Designing a minibinder for an AraC effector-binding domain

The target is an AraC effector-binding domain-containing protein from Alphaproteobacteria. Its site combines helical surfaces with neighboring strands and loops, and the starting design is a helical minibinder of 75 residues.

Target sequence: MGGSRAGRGTMKFEMTEVSERPYLYVERTTGMDPEEIGAAMGAAFGEVAAFLQEHDIAPTCPPLSAYYDFDPEKLTFRAGFPVAETDLERAAGTIEAGTLPAGRVMTFTHVGPYARLRDSYAELMAHMAENGLEFAGPAWESYVDDPAKVPEDELRTVVYVMVAGPE

Starting binder: MISFKSFIEFLREKSKEGDKFFKIILKVFKIFDKKVVNNPKYEKLIELLYRYFEEGGPFISIILLKFMELLKKDR

Folding the sequences together gives this model.
């Protein structure tokens, strides 16, 4: 049961259980420099997208970034696409197969520019702190809309953060 | 390297400018002040947040996730 009313703009966070989700991805590590990170993410998503197209693999959900490692000196991220479980064996070269974990998450949908994601994460962080919820890792972001086709202020990003603590 | 005290004052001043992000972050750091004040484990993340506060959401969001993970481990 979520801690707030569903669908209200003032309390948009939902606590829920998610199922395992298979995906194909590349993992990259960069320094903590915004331009370096942006370039690496773009290249990584391009690499996986090209692999899927070359091998006729249909993604089952929008592209996602996943974060498992939180070293303050560097960023390690996974960029990928959910796929059918039977496509996991297609992984080759730098393309890895994995599953996003099942379990309890806090989730929300951010509508607007990626630049404003910080506002939504700050609200989530405050909510978790006030309610004794702890980040359990990993976290991932699903990019519902193509930024080349959808206006920036309408972009939807669904965020999932694994949590521990009281319900 | 910015001190925790100076960082809190920075957040207070920025929050007066109307950007609710800083008001919310200030609230969070007040909740965890005893874990974070004078604690070298948090110095790098505070410096990154202070240096890059004007960067777009993905970069700052990543820094906030790093804070949440460190706070969990620092129980």
């Amino acid at each position: 049961m979520g801690g707030s009313r569903a669908g209200r703009g003032t309390m948009k966070f939902e606590m829920t259980e998610v199922s395992e989700r298979p995906y194909l991805y590349v993992e990259r590590t960069t320094g903590m420099d915004p331009e370096e990170i942006g370039a690496a993410m773009g290249a990584a998503f391009g690499e996986v997208a090209a692999f899927l197209q070359e091998h006729d693999i249909a993604p089952t959900c929008p592209p996602l970034s996943a974060y498992y490692d939180f070293d303050p000196e560097k960023l390690t991220f996974r960029a990928g696409f959910p796929v059918a479980e039977t496509d996991l064996e297609r992984a080759a070269g730098t393309i890895e197969a994995g599953t996003l974990p099942a379990g309890r998450v806090m989730t929300f949908t951010h509508v607007g520019p990626y630049a404003r994601l910080r506002d939504s994460y700050a609200e989530l962080m405050a909510h978790m702190a006030e309610n004794g919820l702890e980040f359990a890792g990993p976290a991932w972001e699903s990019y519902v809309d193509d930024p080349a086709k959808v206006p920036e202020d309408e972009l939807r990003t669904v965020v999932y953060v694994m949590v521990a603590g009281p319900e | 390297m910015i001190s925790f005290k100076s960082f809190i004052e920075f957040l207070r001043e920025k929050s007066k400018e109307g950007d609710k992000f800083f008001k919310i972050i200030l609230k969070v750091f007040k909740i965890f002040d005893k874990k974070v004040v004078n604690n070298p484990k948090y110095e790098k993340l505070i410096e990154l947040l202070y240096r890059y506060f004007e960067e777009g959401g993905p970069f700052i969001s990543i820094i906030l996730l790093k804070f949440m993970e460190l706070l969990k481990k620092d129980r």

All structures and binding outcomes here are computational estimates, and none has been measured. Each round edits the parent, the best design so far. Residues belong to the binder unless marked as the target's.

1. Y52 rests on target P34, and loop residue P58 on target Y114. Is Y52W+P58R predicted to make the binder stickier? Result: No, less sticky, so the parent stays. W52 moves to target M32, which L48 loses. R58 reaches target L117, forms a salt bridge with target E141 and hydrogen-bonds to target Y143. These gains may not repay the disturbed packing or the loss of proline's rigidity.

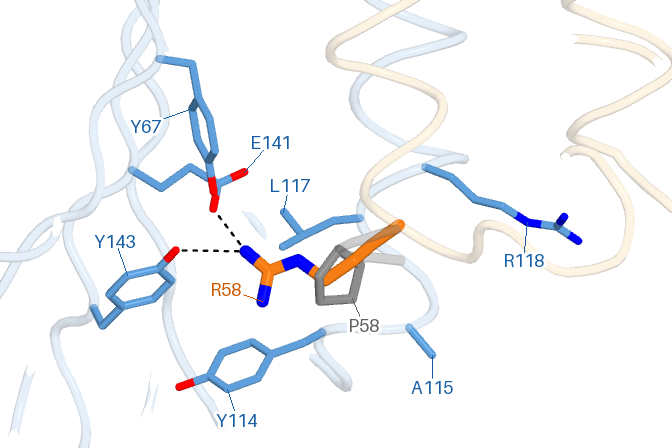
P58R near target Y114, L117, E141 and Y143, with the old side chain gray, the new one orange and target residues blue. In every panel, a dashed line is a polar contact in that particular model; a bond that most other predictions lack is treated as absent in the text.

2. M68, in helix 4, touches target M125, M128 and F135, while D74 has no steady partner. Does M68L+D74N weaken predicted binding? Result: No, it strengthens it, giving a new parent. L68 keeps only target F135 and N74 stays free, but L64 gains target R118 and L71 gains target M125. Leucine may help neighboring side chains settle, though neither edit is tested alone.

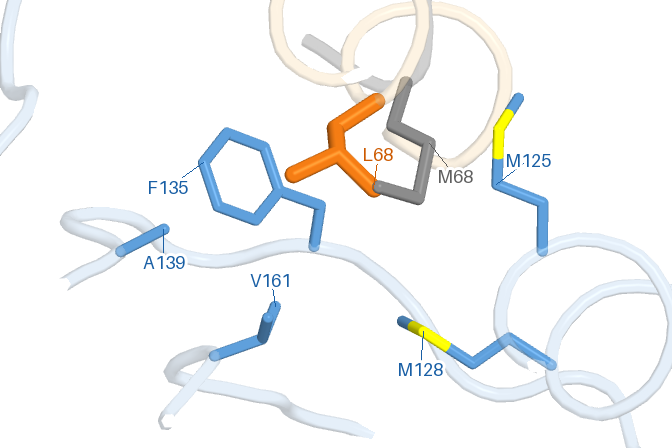
M68L beside target M125, M128 and F135.

3. In helix 4, E69 touches target F70 and K72 touches target F135. In what direction, if any, would E69M+K72F move predicted binding? Result: Upward, and both edits are kept. M69 lies against target Y67, Y68, F70 and F135. F72 covers target M125, M128, A129 and E134, and its backbone hydrogen-bonds to that of target F135. This largely nonpolar surface probably suits the pair better than charged side chains.

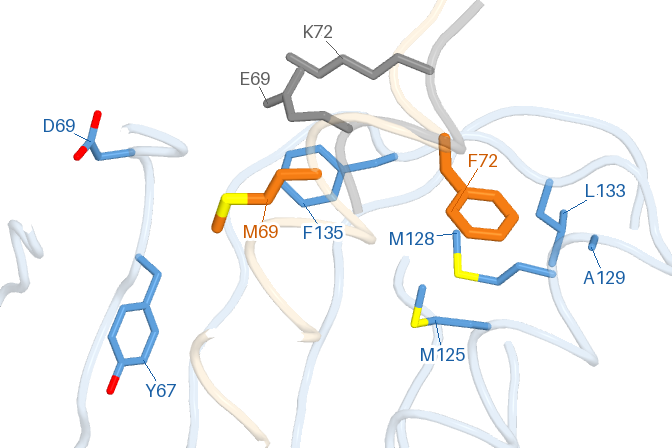
K72F and E69M among target Y67, M125, M128, A129 and F135.

4. I60 leans on target R118, and K73 grazes target F135. What is the expected affinity change for I60Q+K73M? Result: None to speak of, so the parent stays. Q60 adds a hydrogen bond to target R118 and M73 meets target F70, while K44 loses its salt bridge to target E73. Gains and losses may cancel.

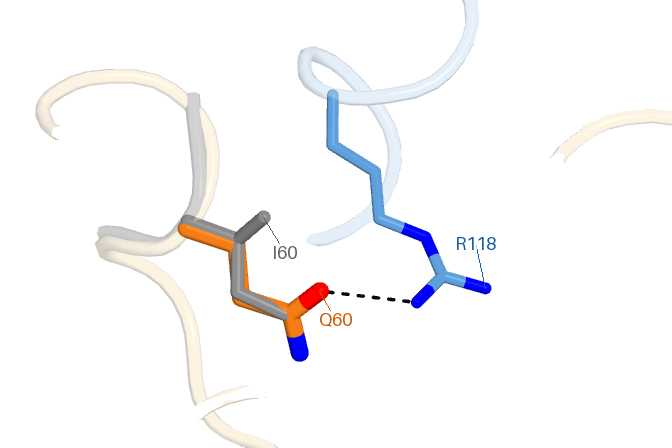
I60Q beside target R118.

5. I63 only brushes target M32, whereas M69 sits among target Y67, Y68, F70 and F135. Should I63Q+M69E make the binder stickier in the model? Result: No, much less sticky, and both edits are dropped. The binder shifts: Q63 hydrogen-bonds to the backbone of target D71, E69 retains only target F135, and K44 and L45 leave target P72. Returning a charge to the aromatic patch is a likely cause.

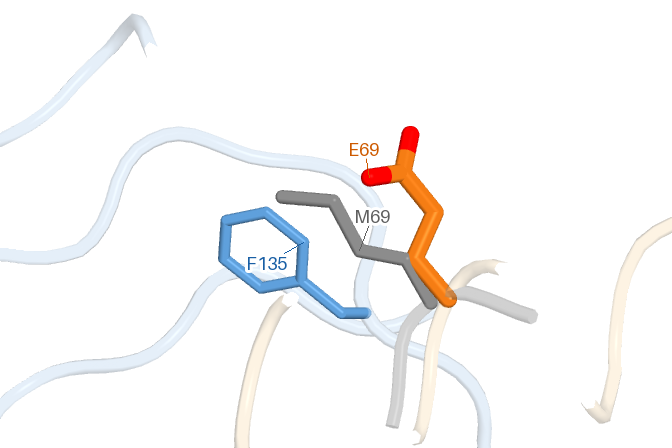
M69E near target F135, with the old binder laid onto the new pose.

6. I24, in helix 2, touches target A122 and E123, and F72 covers target M125, M128, A129 and E134. Does I24L+F72W weaken computed binding? Result: Yes, greatly, so the parent stays. L24 keeps the same partners, and W72 adds target F135 and a hydrogen bond to the backbone of target L133. However, L68 loses target L124 and K44 loses target E73. The larger ring may push the binder out of position.

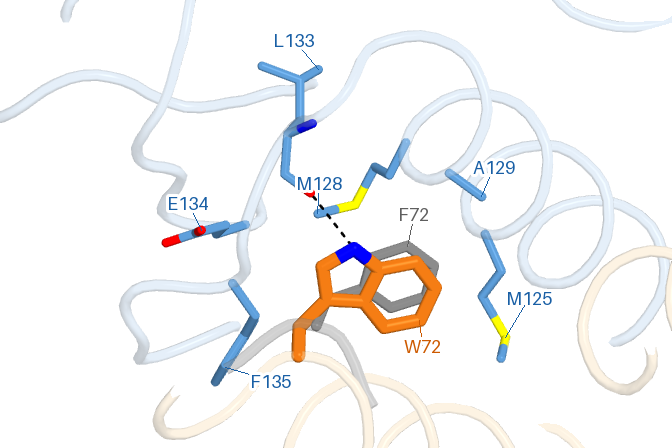
F72W among target M125, M128, A129, L133, E134 and F135.

7. S61, in helix 4, touches target L117 and Y121, and F72 lies over the patch around target M128. Which way, if any, would S61D+F72K move predicted binding? Result: It stays about level, and the parent is retained. D61 keeps serine's partners but approaches the like charge of target E141, and K72 touches only target F135. New packing by I62 on target Y67 and L64 on target M125 may compensate. The ring at 72 appears dispensable here.

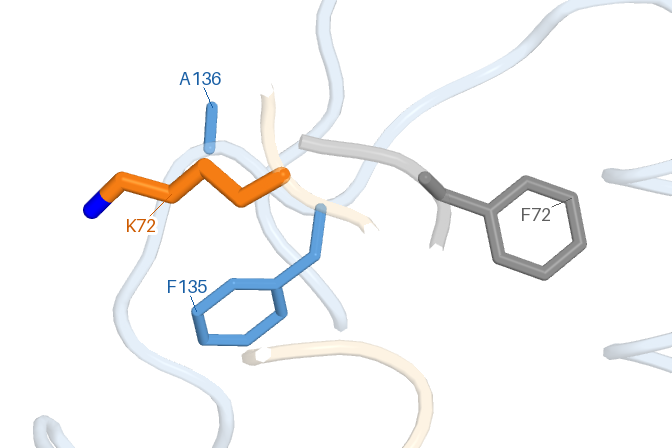
F72K near target F135 and A136, with the old binder laid onto the new pose.

8. Loop residue D19 forms a salt bridge with target R118 but lies near the negative target D119. S61 touches target L117 and Y121. What is the expected affinity change for D19G+S61N? Result: An increase, making this the parent. G19 has no steady contact, while N61 keeps serine's partners and hydrogen-bonds to target E141. The amide can donate a bond that aspartate cannot, and removing D19 may also ease repulsion.

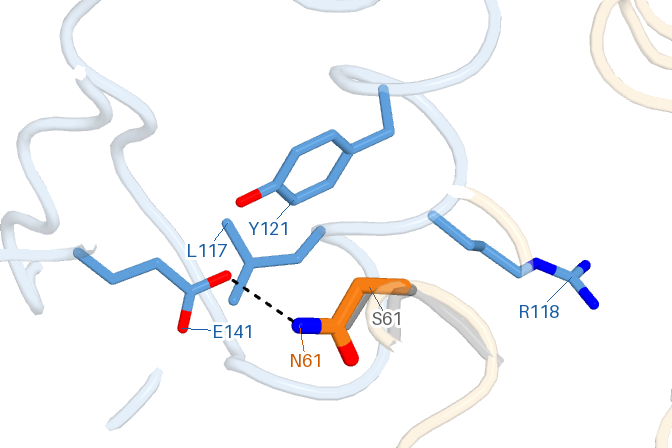
S61N among target L117, R118, Y121 and E141.

9. V28, in helix 2, sits on target M125 and A126, and L70 on target F70. Is V28F+L70V predicted to make the binder stickier? Result: No, less sticky, so the parent stays. F28 touches only target M125, and K27 loses its salt bridge to target E130. V70 keeps its partner, but K66 loses target F70. A ring at 28 may be too bulky between the helices.

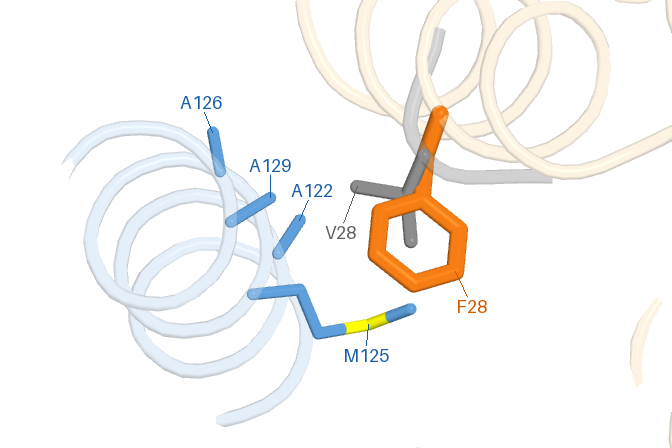
V28F facing target A122, M125, A126 and A129.

10. Y52 touches target P34 and hydrogen-bonds to the backbone of target M32, while I62 meets target Y67 and L75. Does Y52L+I62F weaken predicted binding? Result: Yes, sharply, and both edits are dropped. L52, shorter and without a hydroxyl, has no steady contact. F62 adds target I37, but N61 loses its bond to target E141 and L65 leaves target A139. Both a lost anchor and crowding could contribute.

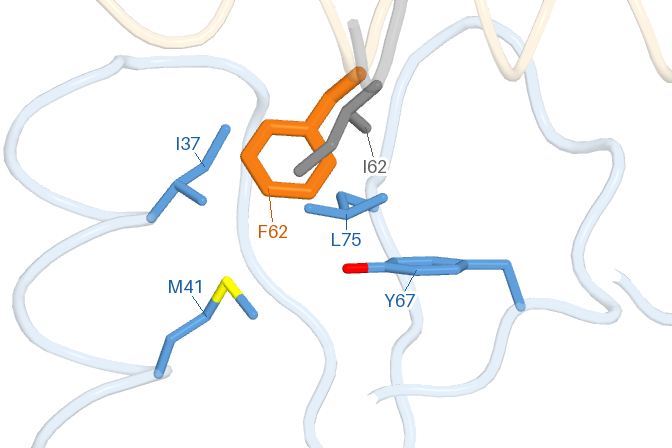
I62F among target I37, M41, Y67 and L75.

11. V28 touches target M125 and A126, and L64 touches target R118 and Y121. In what direction, if any, would V28D+L64A move predicted binding? Result: Far downward, so the parent stays. The variant yields no trustworthy placement, leaving its contacts unknown. Plausibly, aspartate puts a charge against a nonpolar surface while alanine leaves a gap.

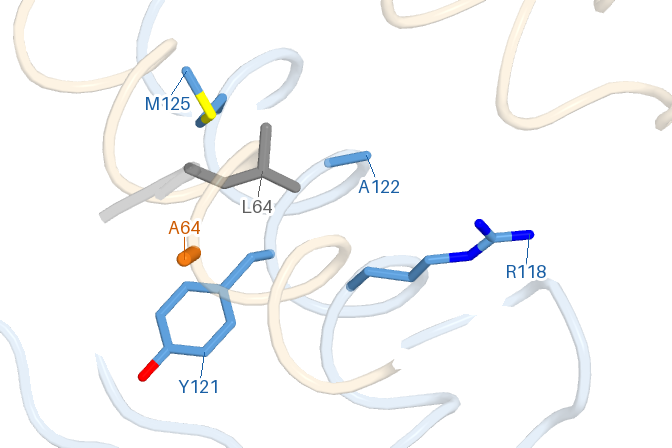
L64A near target R118, Y121, A122 and M125, with the variant laid onto the earlier design's pose.

12. K20 grazes target G9 and E123, while L65 nestles against target Y67, Y121 and A139. What is the expected affinity change for K20N+L65F? Result: A large decrease, so neither edit is kept. N20 still skims target E123. F65 loses target Y121, and N61 loses its bond to target E141. The ring may fit poorly in leucine's space.

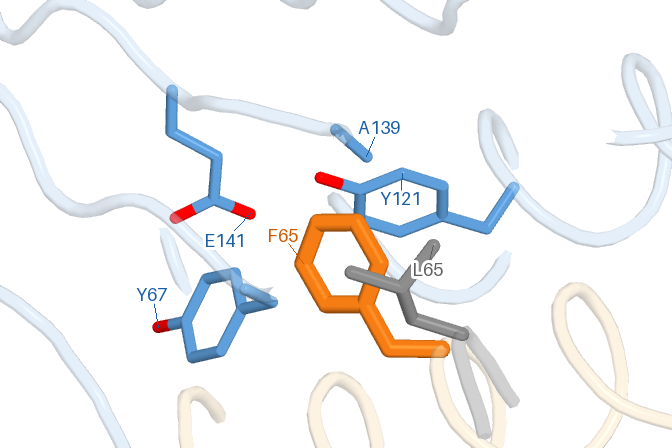
L65F among target Y67, Y121, A139 and E141.

13. M69 touches target Y67 through F70 as well as F135, and F72 covers the patch around target M128. Should M69Q+F72K make the binder stickier in the model? Result: No, far less sticky, and the parent stays. Q69 hydrogen-bonds to the backbone of target D69 and F70 but loses target Y67 and Y68. K72 touches only target F135. Since F72K was tolerated in round 7, suspicion falls on the polar residue at 69, echoing round 5.

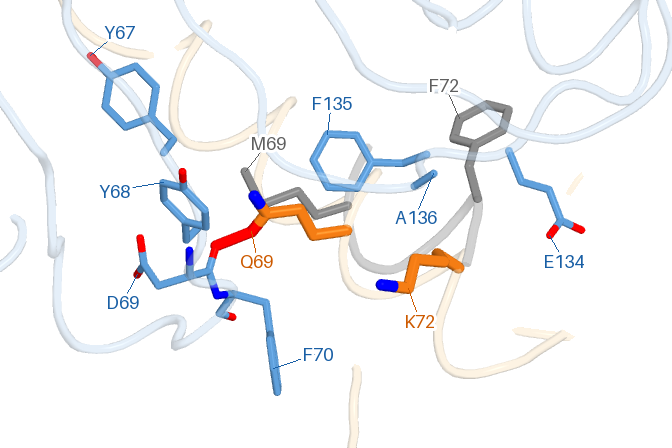
M69Q and F72K near target Y67, Y68, D69, F70 and F135.

14. K20 lightly touches target G9 and E123, and L70 rests on target F70. Does K20P+L70F weaken computed binding? Result: Yes, greatly, so both edits are dropped. P20 has no steady contact. The binder's new F70 meets target F70, which M69 loses. The ring may displace methionine, and proline may disturb helix 2.

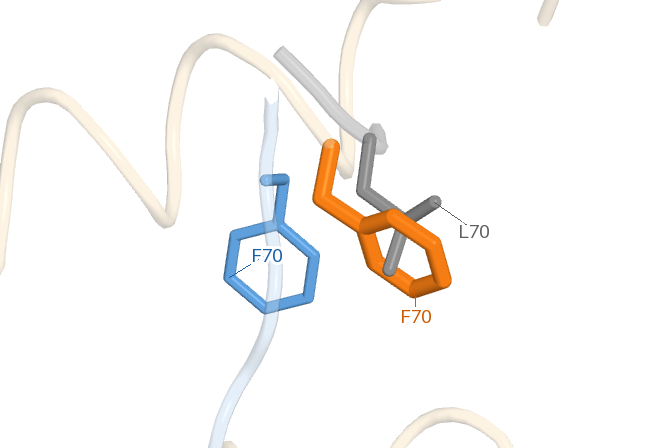
L70F beside target F70.

15. K20 skims target G9 and E123, and I62 sits against target Y67 and L75. Which way, if any, would K20Y+I62M move predicted binding? Result: Steeply downward, so the parent stays. Y20 touches target R5 and E123, and M62 keeps isoleucine's partners. Yet Y52 and N61 lose their hydrogen bonds, and L65 leaves target A139. The resemblance to round 10 suggests that isoleucine's shape helps seat helix 4, though losing K20 may also matter.

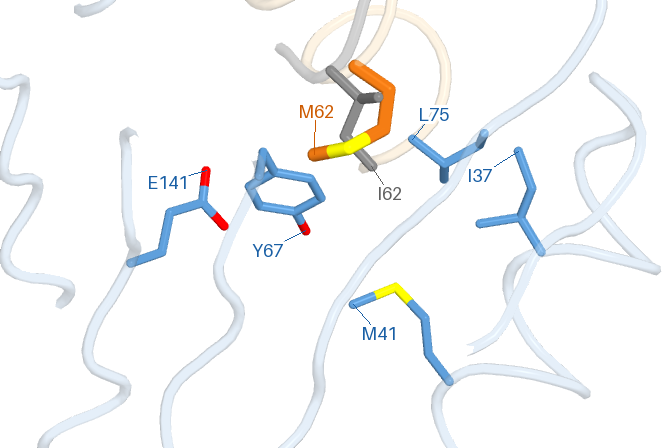
I62M among target I37, M41, Y67, L75 and E141.

The best design comes from round 8. It carries D19G+S61N+M68L+E69M+K72F+D74N and is predicted to bind far better than the start, with a confidently modelled interface.

Final binder: MISFKSFIEFLREKSKEGGKFFKIILKVFKIFDKKVVNNPKYEKLIELLYRYFEEGGPFINIILLKFLMLLFKNR

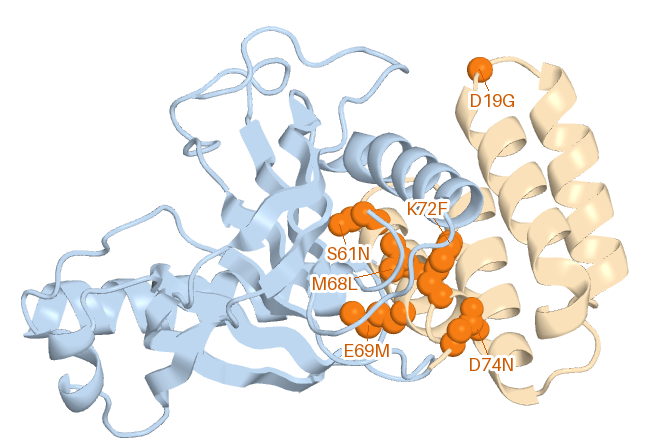
The final complex, with the target pale blue, the binder pale orange and side chains that differ from the start as orange spheres.

The predictions favor a closely fitted, nonpolar face on helix 4: isoleucine at 62 against target Y67 and L75, leucines at 64 and 65 against target Y121, leucine at 68 by target M125, methionine at 69 among the target's aromatic residues, and leucine at 70 on target F70. Position 72 accepts phenylalanine and, in one setting, lysine. Helix 2 adds a compact valine at 28 against target M125 and A126. Favored polar contacts join N61 to target E141 and Y52 to the backbone of target M32.

The predictions disfavor variants with polar residues at 69, a charge at 28 combined with a trimmed 64, larger rings at 28, 62, 65, 70 or 72, or replacements for K20. Because edits come in pairs, these individual preferences remain inferences. Extra contacts are a poor guide when they unseat existing ones.